Tuning an antibody Fv against a DUF302 protein

The starting design is an antibody Fv modelled against a DUF302 domain-containing protein from Alphaproteobacteria, possibly one domain of a longer chain. All structures and outcomes here are model-based predictions, and none has been checked by experiment.

Target: MTEATTIESAYSFTDTLQRLRSALESKGLTIFAVIDQREAARSVGLDMPPTTLLVYGNPKGGTPLMLAAPDFGLELPLKVLVREDPARKTLVVYLSAKTLEGKHGLPAGLAEKLAGAEPLIAAAVSAGKSN

Starting design: VH: EVQLVESGGGLIQPGGSLRLSCVVSGFIISKYMMSWIRQAPGKGLEWVSVIVGPRYIDYADSVKGRFTISRDSSQNTLYLQMNSLRAEDTAVYYCAREYLNVLAWGQGTLVTVSS VL: DIQMTQSPSPLSASVGDRVTITCQASQDIGNNLNWYQQKPGKAPKLLIHDADKLEAGVPSRFSGSGSGTDFTFTISSLQPEDIATYYCQQSDVTRTTFGGGTKVEIK

Modelled complex:
């Protein structure tokens, strides 16, 4: 069973989003989309806790994988979810590169090419590790 | 045990053609990223070409248009077809498999291009 | 392509010396850097993977460190059998590239 990786952020929901965007962009990654799920829920008369999906990547890294395994495009670009839990703590959630291994016929070990952003995400939301 | 054995090297004149083979064992070639890497005498390592899955093939600019990487999964063999050979193609050619970002190497086969 | 700049190019040192080789990538490669040892007439042999992980069976005098663009390979106490050329290799993208190599000689 595939499990997501969850990190508790040291920062507020809004600050966590800004720190993640800055960290990813400063390392040359592109933010393709920011999907505010709470705002989407409110647009149809519903509500939910703050929940925002960042869709990000680098075509130089992703394109060879999709050429090697065309249907792997279902897994790209990469995504990171920021949400509040019932205790109003901010959580950062993503599917690690390990969980992508072998999906859609991806050649063995090639998902490791996608693991590079995971340390950036962890550092961006940890207290005392702003460098 | 992962093993890669190159063959097909030799002496060839400029403008000639040569096909290198790499027979692998201990893994199924079609499931892995496979590369050719060369080393001119007394020089460093230079990536030449990669094949990953059915549609991803790439080449170093220095060999693009002259070299063709291919594989035969039924024989567990990687190939490098080298055409229009030049003196600067003189090198030991290594077959390599990449898994979890790490290369496993063959012993190499020497190609000498000399008039 | 990602350029890998390795230094020093040649290096002479005495038995027992601490030897340091550096490798700089032209862009951030995270920890996706490997170190290989090559002795004359032989294929490269992996010593360190993922910047700082020692390969099984490799002596503990070998180590690596760094992340991002700046990486260091160290032999804590040079031994006669360590005469070889050492290469860094980025594995961040499928178009893998190598440093220019550092030939280590005993003197």
């Amino acid at each position: 069973m595939t499990e997501a990786t969850t990190i508790e952020s040291a920062y507020s929901f809004t600050d966590t989003l800004q720190r993640l965007r800055s960290a990813l962009e400063s390392k040359g990654l592109t933010i393709f989309a920011v999907i505010d799920q709470r705002e989407a829920a409110r647009s149809v008369g519903l509500d939910m806790p703050p929940t925002t999906l960042l869709v990000y990547g680098n075509p130089k890294g992703g394109t060879p994988l999709m050429l090697a395994a065309p249907d792997f495009g279902l897994e790209l670009p990469l995504k990171v979810l920021v949400r509040e839990d019932p205790a109003r703590k901010t959580l950062v959630v993503y599917l690690s590169a390990k969980t992508l291994e072998g999906k859609h016929g991806l050649p063995a070990g090639l998902a490791e090419k996608l693991a590079g952003a995971e340390p950036l995400i962890a550092a961006a939301v940890s207290a005392g590790k702003s460098n | 045990e992962v093993q890669l054995v190159e063959s097909g090297g030799g002496l060839i004149q400029p403008g000639g053609s040569l096909r290198l083979s790499c027979v692998v064992s201990g893994f199924i070639i079609s499931k892995y990223m496979m590369s050719w890497i060369r080393q001119a005498p007394g020089k460093g390592l230079e990536w030449v070409s990669v094949i990953v899955g059915p549609r991803y093939i790439d080449y170093a600019d220095s060999v693009k248009g002259r070299f063709t990487i291919s594989r035969d999964s039924s024989q567990n063999t990687l190939y490098l077809q080298m055409n229009s050979l030049r003196a600067e193609d003189t090198a030991v050619y290594y077959c390599a498999r990449e898994y979890l970002n790490v290369l496993a190497w063959g012993q190499g086969t020497l190609v000498t291009v000399s008039s | 392509d990602i350029q890998m700049t390795q230094s020093p190019s040649p290096l002479s040192a005495s038995v027992g010396d601490r030897v340091t080789i550096t490798c700089q990538a032209s862009q951030d490669i995270g920890n996706n850097l490997n170190w290989y040892q090559q002795k004359p007439g032989k294929a490269p042999k992996l010593l360190i993977h993922d910047a700082d992980k020692l390969e099984a069976g490799v002596p503990s005098r070998f180590s690596g460190s760094g992340s991002g663009t700046d990486f260091t390979f160290t032999i804590s106490s040079l031994q006669p059998e360590d005469i070889a050329t050492y290469y860094c290799q980025q594995s961040d993208v499928t178009r893998t590239t190598f440093g220019g190599g550092t030939k280590v000689e005993i003197k």

Numbering runs sequentially along each chain and follows no standard antibody scheme. Residues labelled heavy-chain or light-chain belong to the binder.

The heavy chain lies across a target loop, Pro107 to Gly109, and the helix after it. In CDR-H1, heavy-chain Lys31 makes a backbone hydrogen bond with target Ala108, and heavy-chain Tyr32 rests against the same residue. In CDR-H3, heavy-chain Tyr99 and Leu100 cover the loop, Glu98 forms a salt bridge with target Lys113, and Asn101 hydrogen-bonds to that lysine while leaning on target Glu112.

CDR-H2 reaches a second helical patch, with heavy-chain Val52 against target Ala68 and Pro107, and heavy-chain Tyr56 against target Pro64 and Leu67. Light-chain Asp28 pairs with target Lys27, light-chain Ser91 hydrogen-bonds through its backbone to target Lys113, and light-chain Thr94 sits on target Pro64. This design is the first running best.

Design 1. Heavy-chain Tyr32 to Trp is expected to hurt. The tyrosine lies against target Ala108, whereas with tryptophan the model cannot place the Fv reliably, so there are no new contacts to read. Both side chains are aromatic, which suggests that the larger double ring fits less well beside this loop.

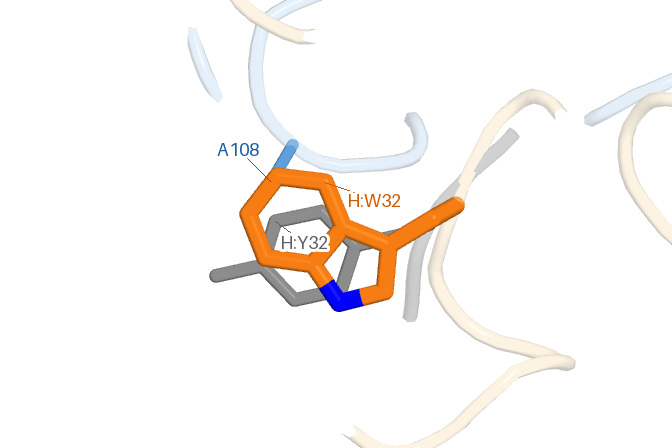
Heavy-chain Tyr32 to Trp beside target Ala108, with the old side chain in gray, the new one in orange and the target in blue. Dashes in these pictures mark polar contacts in a single prediction; the text goes by what most predictions agree on, which may be fewer bonds.

Design 2. Heavy-chain Asn101 to Trp is a far poorer predicted binder than the running best. Asparagine offers a compact amide that hydrogen-bonds to target Lys113 while fitting against Glu112. The variant has no dependable pose. A bulky, mostly nonpolar ring is probably a bad match for these charged neighbours, and it has no side-chain oxygen to accept a bond from lysine.

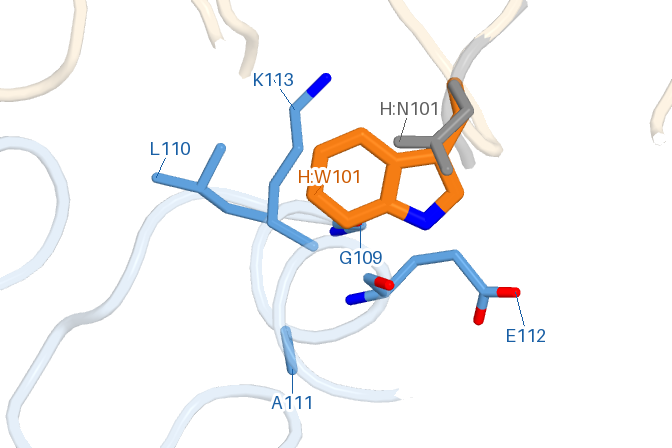
Heavy-chain Asn101 to Trp, laid onto the earlier design's pose, with target Gly109 through Lys113.

Design 3. Light-chain Asp92 to Tyr comes out behind in the prediction. The aspartate in CDR-L3 only grazes target Lys113, and the tyrosine version settles into no clear binding mode. So light a contact does not explain much, although losing a negative charge near the lysine or adding a large ring could each contribute.

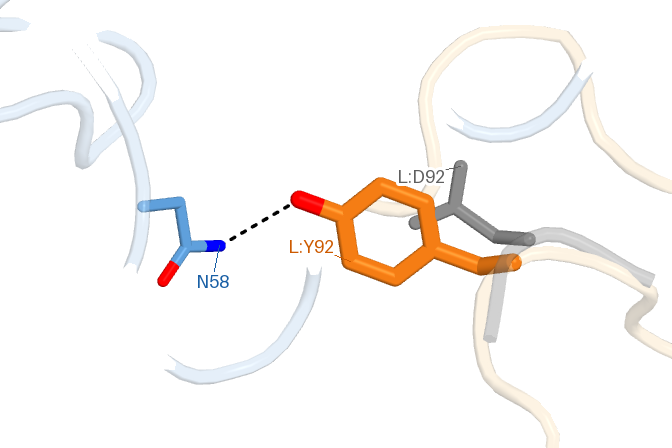
Light-chain Asp92 to Tyr, shown with target Asn58.

Design 4. With heavy-chain Tyr99 to Thr, the modelled interaction gets much weaker. Tyrosine spreads over target Ala108 and Gly109, while the threonine variant cannot be positioned with confidence. Alanine and glycine leave the loop backbone exposed, a good surface for a flat ring, and short, branched threonine presumably cannot cover it.

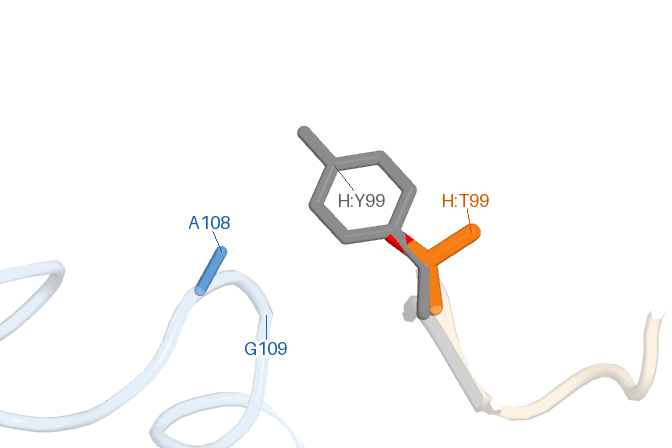
Heavy-chain Tyr99 to Thr, laid onto the earlier design's pose, with target Ala108 and Gly109.

Design 5. Heavy-chain Glu98 to Asp is expected to reduce affinity sharply. The glutamate makes the salt bridge to target Lys113, and with aspartate no trustworthy complex emerges. The charge is the same and the side chain is just one methylene shorter, so the likely issue is reach. Even a conservative swap can be costly when a charge has to land in a particular place.

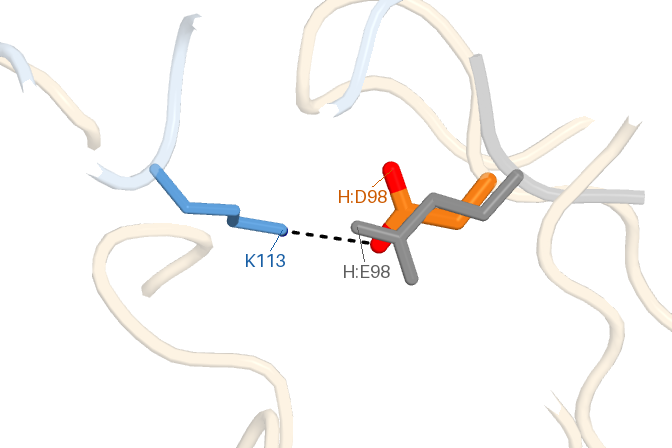
Heavy-chain Glu98 to Asp, shown with target Lys113.

Design 6. Light-chain Ser91 to Asn is a poorer predicted binder. Serine bonds to target Lys113 through its backbone, and the asparagine variant's placement is uncertain. Any residue could in principle supply that backbone, so I would suspect that the larger side chain is harder to accommodate around the lysine.

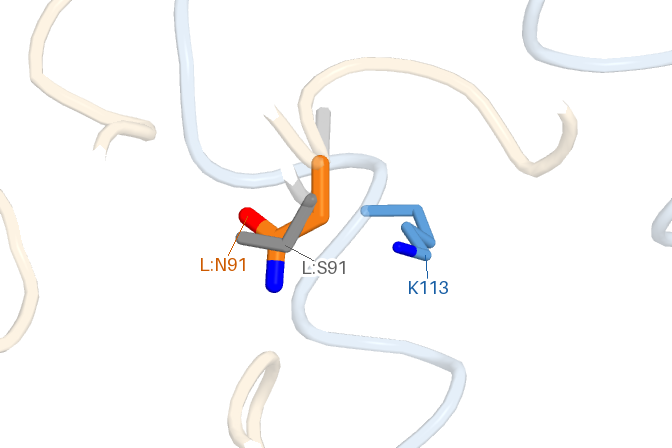
Light-chain Ser91 to Asn, shown with target Lys113.

Design 7. Heavy-chain Tyr32 to Lys comes out far behind the running best in the prediction. The ring that rests on target Ala108 gives way to a flexible, charged chain, and the model finds no convincing arrangement. Taken with the smaller setback from tryptophan, this suggests that the site prefers an aromatic face, ideally of tyrosine's size.

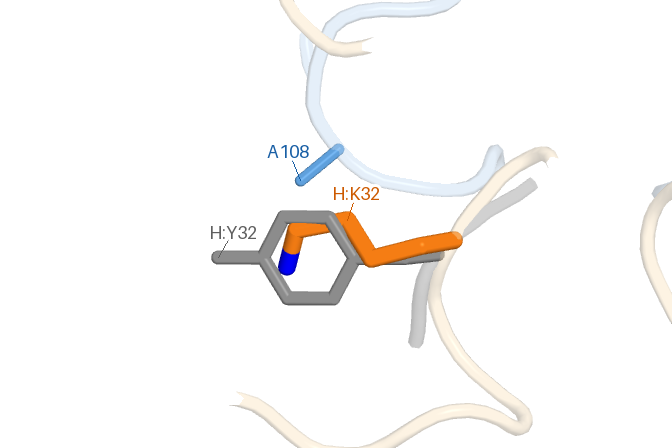
Heavy-chain Tyr32 to Lys, shown with target Ala108.

Design 8. Heavy-chain Pro54 to Glu is expected to enhance affinity, and it becomes the running best. Proline only brushes target Ala68. Glutamate forms a backbone-to-backbone hydrogen bond with Ala68 and lies against target Pro70, while the neighbouring heavy-chain Arg55 gains its own backbone bond to target Leu67. Proline restricts the backbone and lacks an amide hydrogen, so removing it plausibly lets CDR-H2 line up with the target. No salt bridge appears, and the benefit may owe more to losing proline than to gaining a charge.

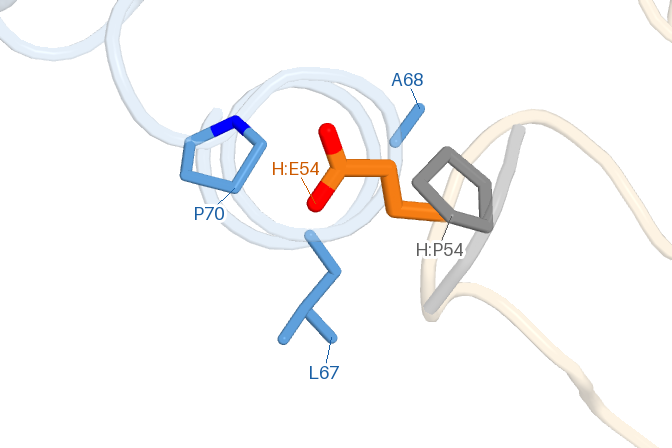
Heavy-chain Pro54 to Glu, shown with target Leu67, Ala68 and Pro70.

Design 9. Heavy-chain Gly53 to Lys, made with Glu54 in place, is expected to hurt badly. The glycine skims target Ala68 and Pro107, and the lysine version has no reliable pose. There may be no room for a long, charged side chain between these nonpolar residues, or the CDR may need a backbone shape that comes most easily to glycine.

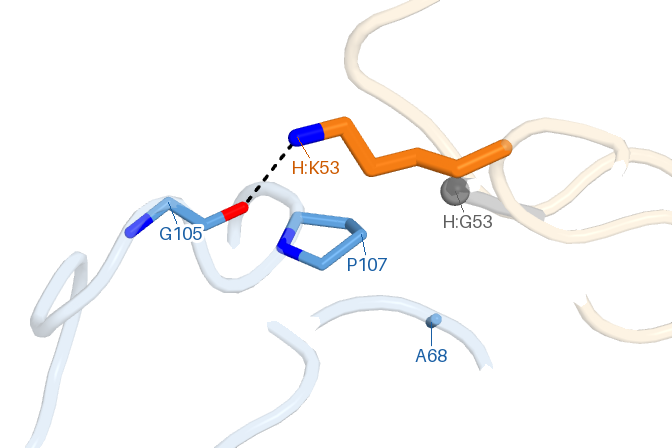
Heavy-chain Gly53 to Lys, shown with target Ala68, Gly105 and Pro107.

Design 10. Heavy-chain Tyr99 to Trp makes the modelled interaction much weaker. Tyrosine covers target Ala108 and Gly109, but the tryptophan variant cannot be placed with any certainty. Since smaller threonine also fares far worse, neither bulk nor aromatic character seems sufficient. The fit appears to depend on tyrosine's particular shape, and perhaps its hydroxyl.

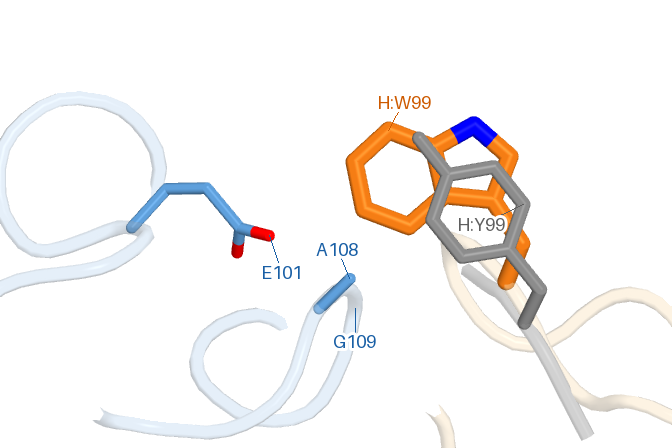
Heavy-chain Tyr99 to Trp, shown with target Glu101, Ala108 and Gly109.

Design 11. Heavy-chain Met34 to Val comes out ahead in the prediction and is carried forward with Glu54. Neither residue makes steady contact with the target, so the contacts do not explain the gain. This position usually points into the antibody core, and a compact valine might support CDR-H1 differently, but that is a guess.

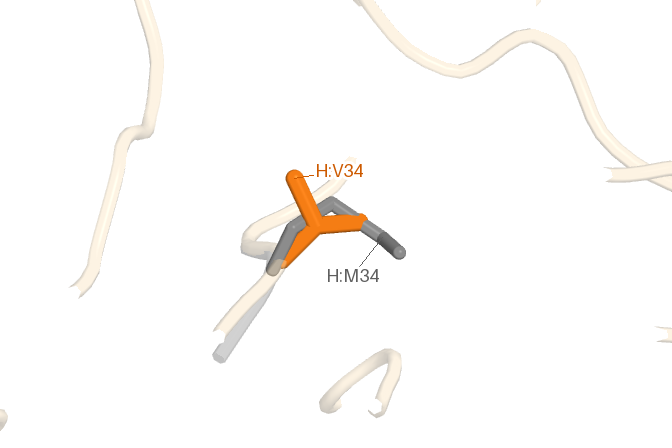
Heavy-chain Met34 to Val, with no target residue close enough to be drawn.

Design 12. Heavy-chain Leu100 to Lys leaves predicted binding about the same, and the running best keeps leucine. Leucine sits against target Gly109, whereas lysine only grazes Gly109 and Glu112. One might expect a salt bridge with that glutamate, but none appears. The position seems more tolerant than its CDR-H3 neighbours, perhaps because it is partly exposed.

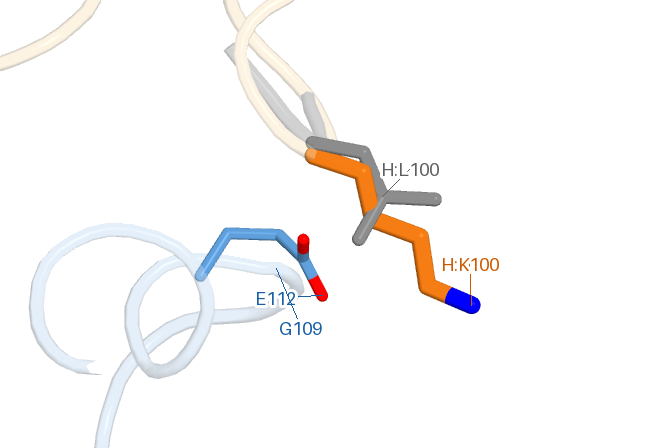
Heavy-chain Leu100 to Lys, shown with target Gly109 and Glu112.

Design 13. Heavy-chain Val52 to Ala is a better predicted binder, and it joins Glu54 and Val34 in the running best. Valine presses against target Ala68 and Pro107, while alanine touches them only lightly. Less direct contact thus goes with a better result. One reading is that trimming the branched side chain lets the surrounding residues settle more comfortably on the target.

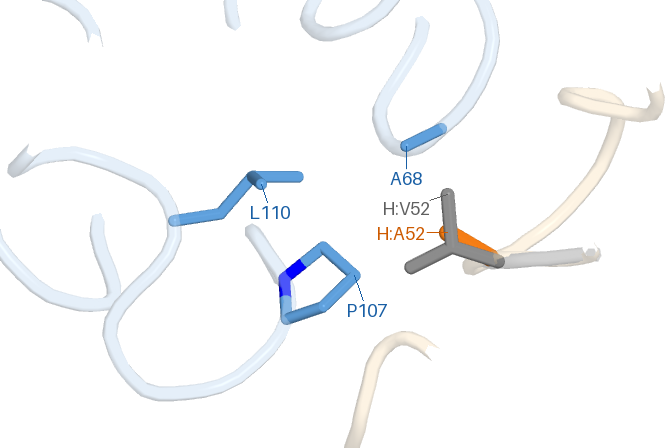
Heavy-chain Val52 to Ala, shown with target Ala68, Pro107 and Leu110.

Design 14. Light-chain Ser91 to Gln is expected to reduce affinity, so serine stays. The backbone hydrogen bond to target Lys113 survives, but over in CDR-H2, heavy-chain Arg55 trades its packing against target Leu67 for contact with Pro70. That distant change hints at a small shift in how the Fv sits. With both asparagine and glutamine behind serine, a small side chain looks preferable here.

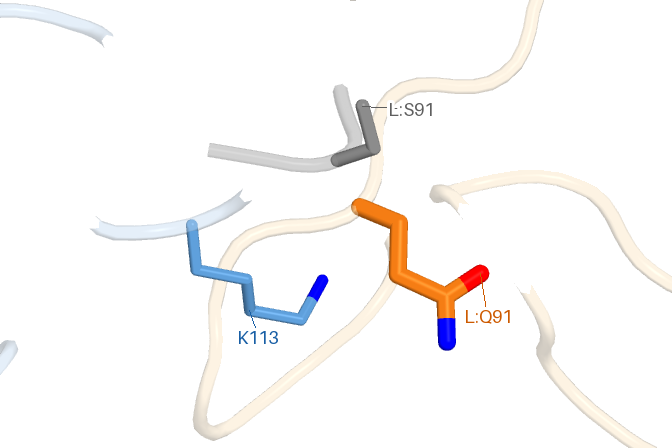
Light-chain Ser91 to Gln, shown with target Lys113.

Design 15. Light-chain Val93 to Gln makes little difference to the modelled interaction and is not kept. Valine is at the fringe of target Lys113, and glutamine lightly touches both Lys113 and Lys60 without forming a steady hydrogen bond. Such glancing contacts apparently add little.

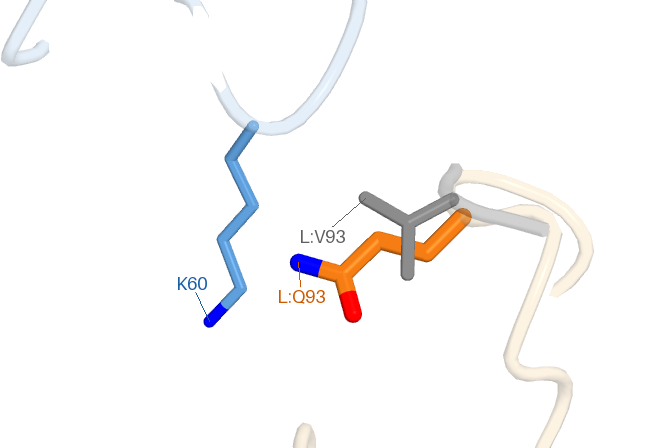
Light-chain Val93 to Gln, shown with target Lys60.

The overall best is design 13, which combines heavy-chain Met34 to Val, Val52 to Ala and Pro54 to Glu with the original light chain. It is a far better predicted binder than the start, and its interface is modelled with confidence.

Final design: VH: EVQLVESGGGLIQPGGSLRLSCVVSGFIISKYMVSWIRQAPGKGLEWVSVIAGERYIDYADSVKGRFTISRDSSQNTLYLQMNSLRAEDTAVYYCAREYLNVLAWGQGTLVTVSS VL: DIQMTQSPSPLSASVGDRVTITCQASQDIGNNLNWYQQKPGKAPKLLIHDADKLEAGVPSRFSGSGSGTDFTFTISSLQPEDIATYYCQQSDVTRTTFGGGTKVEIK

It keeps the original bonds to target Lys27, Ala108 and Lys113 and adds the CDR-H2 backbone bonds to Leu67 and Ala68. Heavy-chain Met33 also rests on target Leu110, and heavy-chain Tyr56 extends to target Ala68, though neither contact can be assigned to a single mutation.

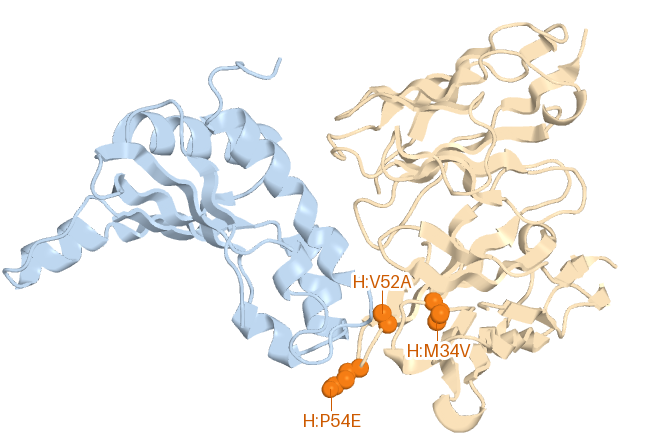
The whole final complex, with the target in pale blue, the binder in pale orange and the side chains that differ from the start as orange spheres.

So what does this target want? Over its Ala108 and Gly109 loop, the predictions favor tyrosine at heavy-chain positions 32 and 99. Around target Lys113, they favor the reach of heavy-chain Glu98, the compact amide of heavy-chain Asn101, a small light-chain Ser91 and, for less clear reasons, light-chain Asp92. Along target Leu67 to Pro70, they favor small residues at heavy-chain 52 and 53, followed by a residue at 54 whose backbone can hydrogen-bond, as glutamate's does.

Valine is favored at heavy-chain 34, away from the target, while heavy-chain 100 and light-chain 93 each tolerate the one alternative tried. Heavy-chain Lys31 and Tyr56 and light-chain Asp28 and Thr94 also carry contacts but remain untested. The predictions argue against replacing the loop-covering tyrosines, shortening the salt-bridging glutamate, keeping proline at heavy-chain 54, or adding bulk at heavy-chain 53 and 101 or light-chain 91.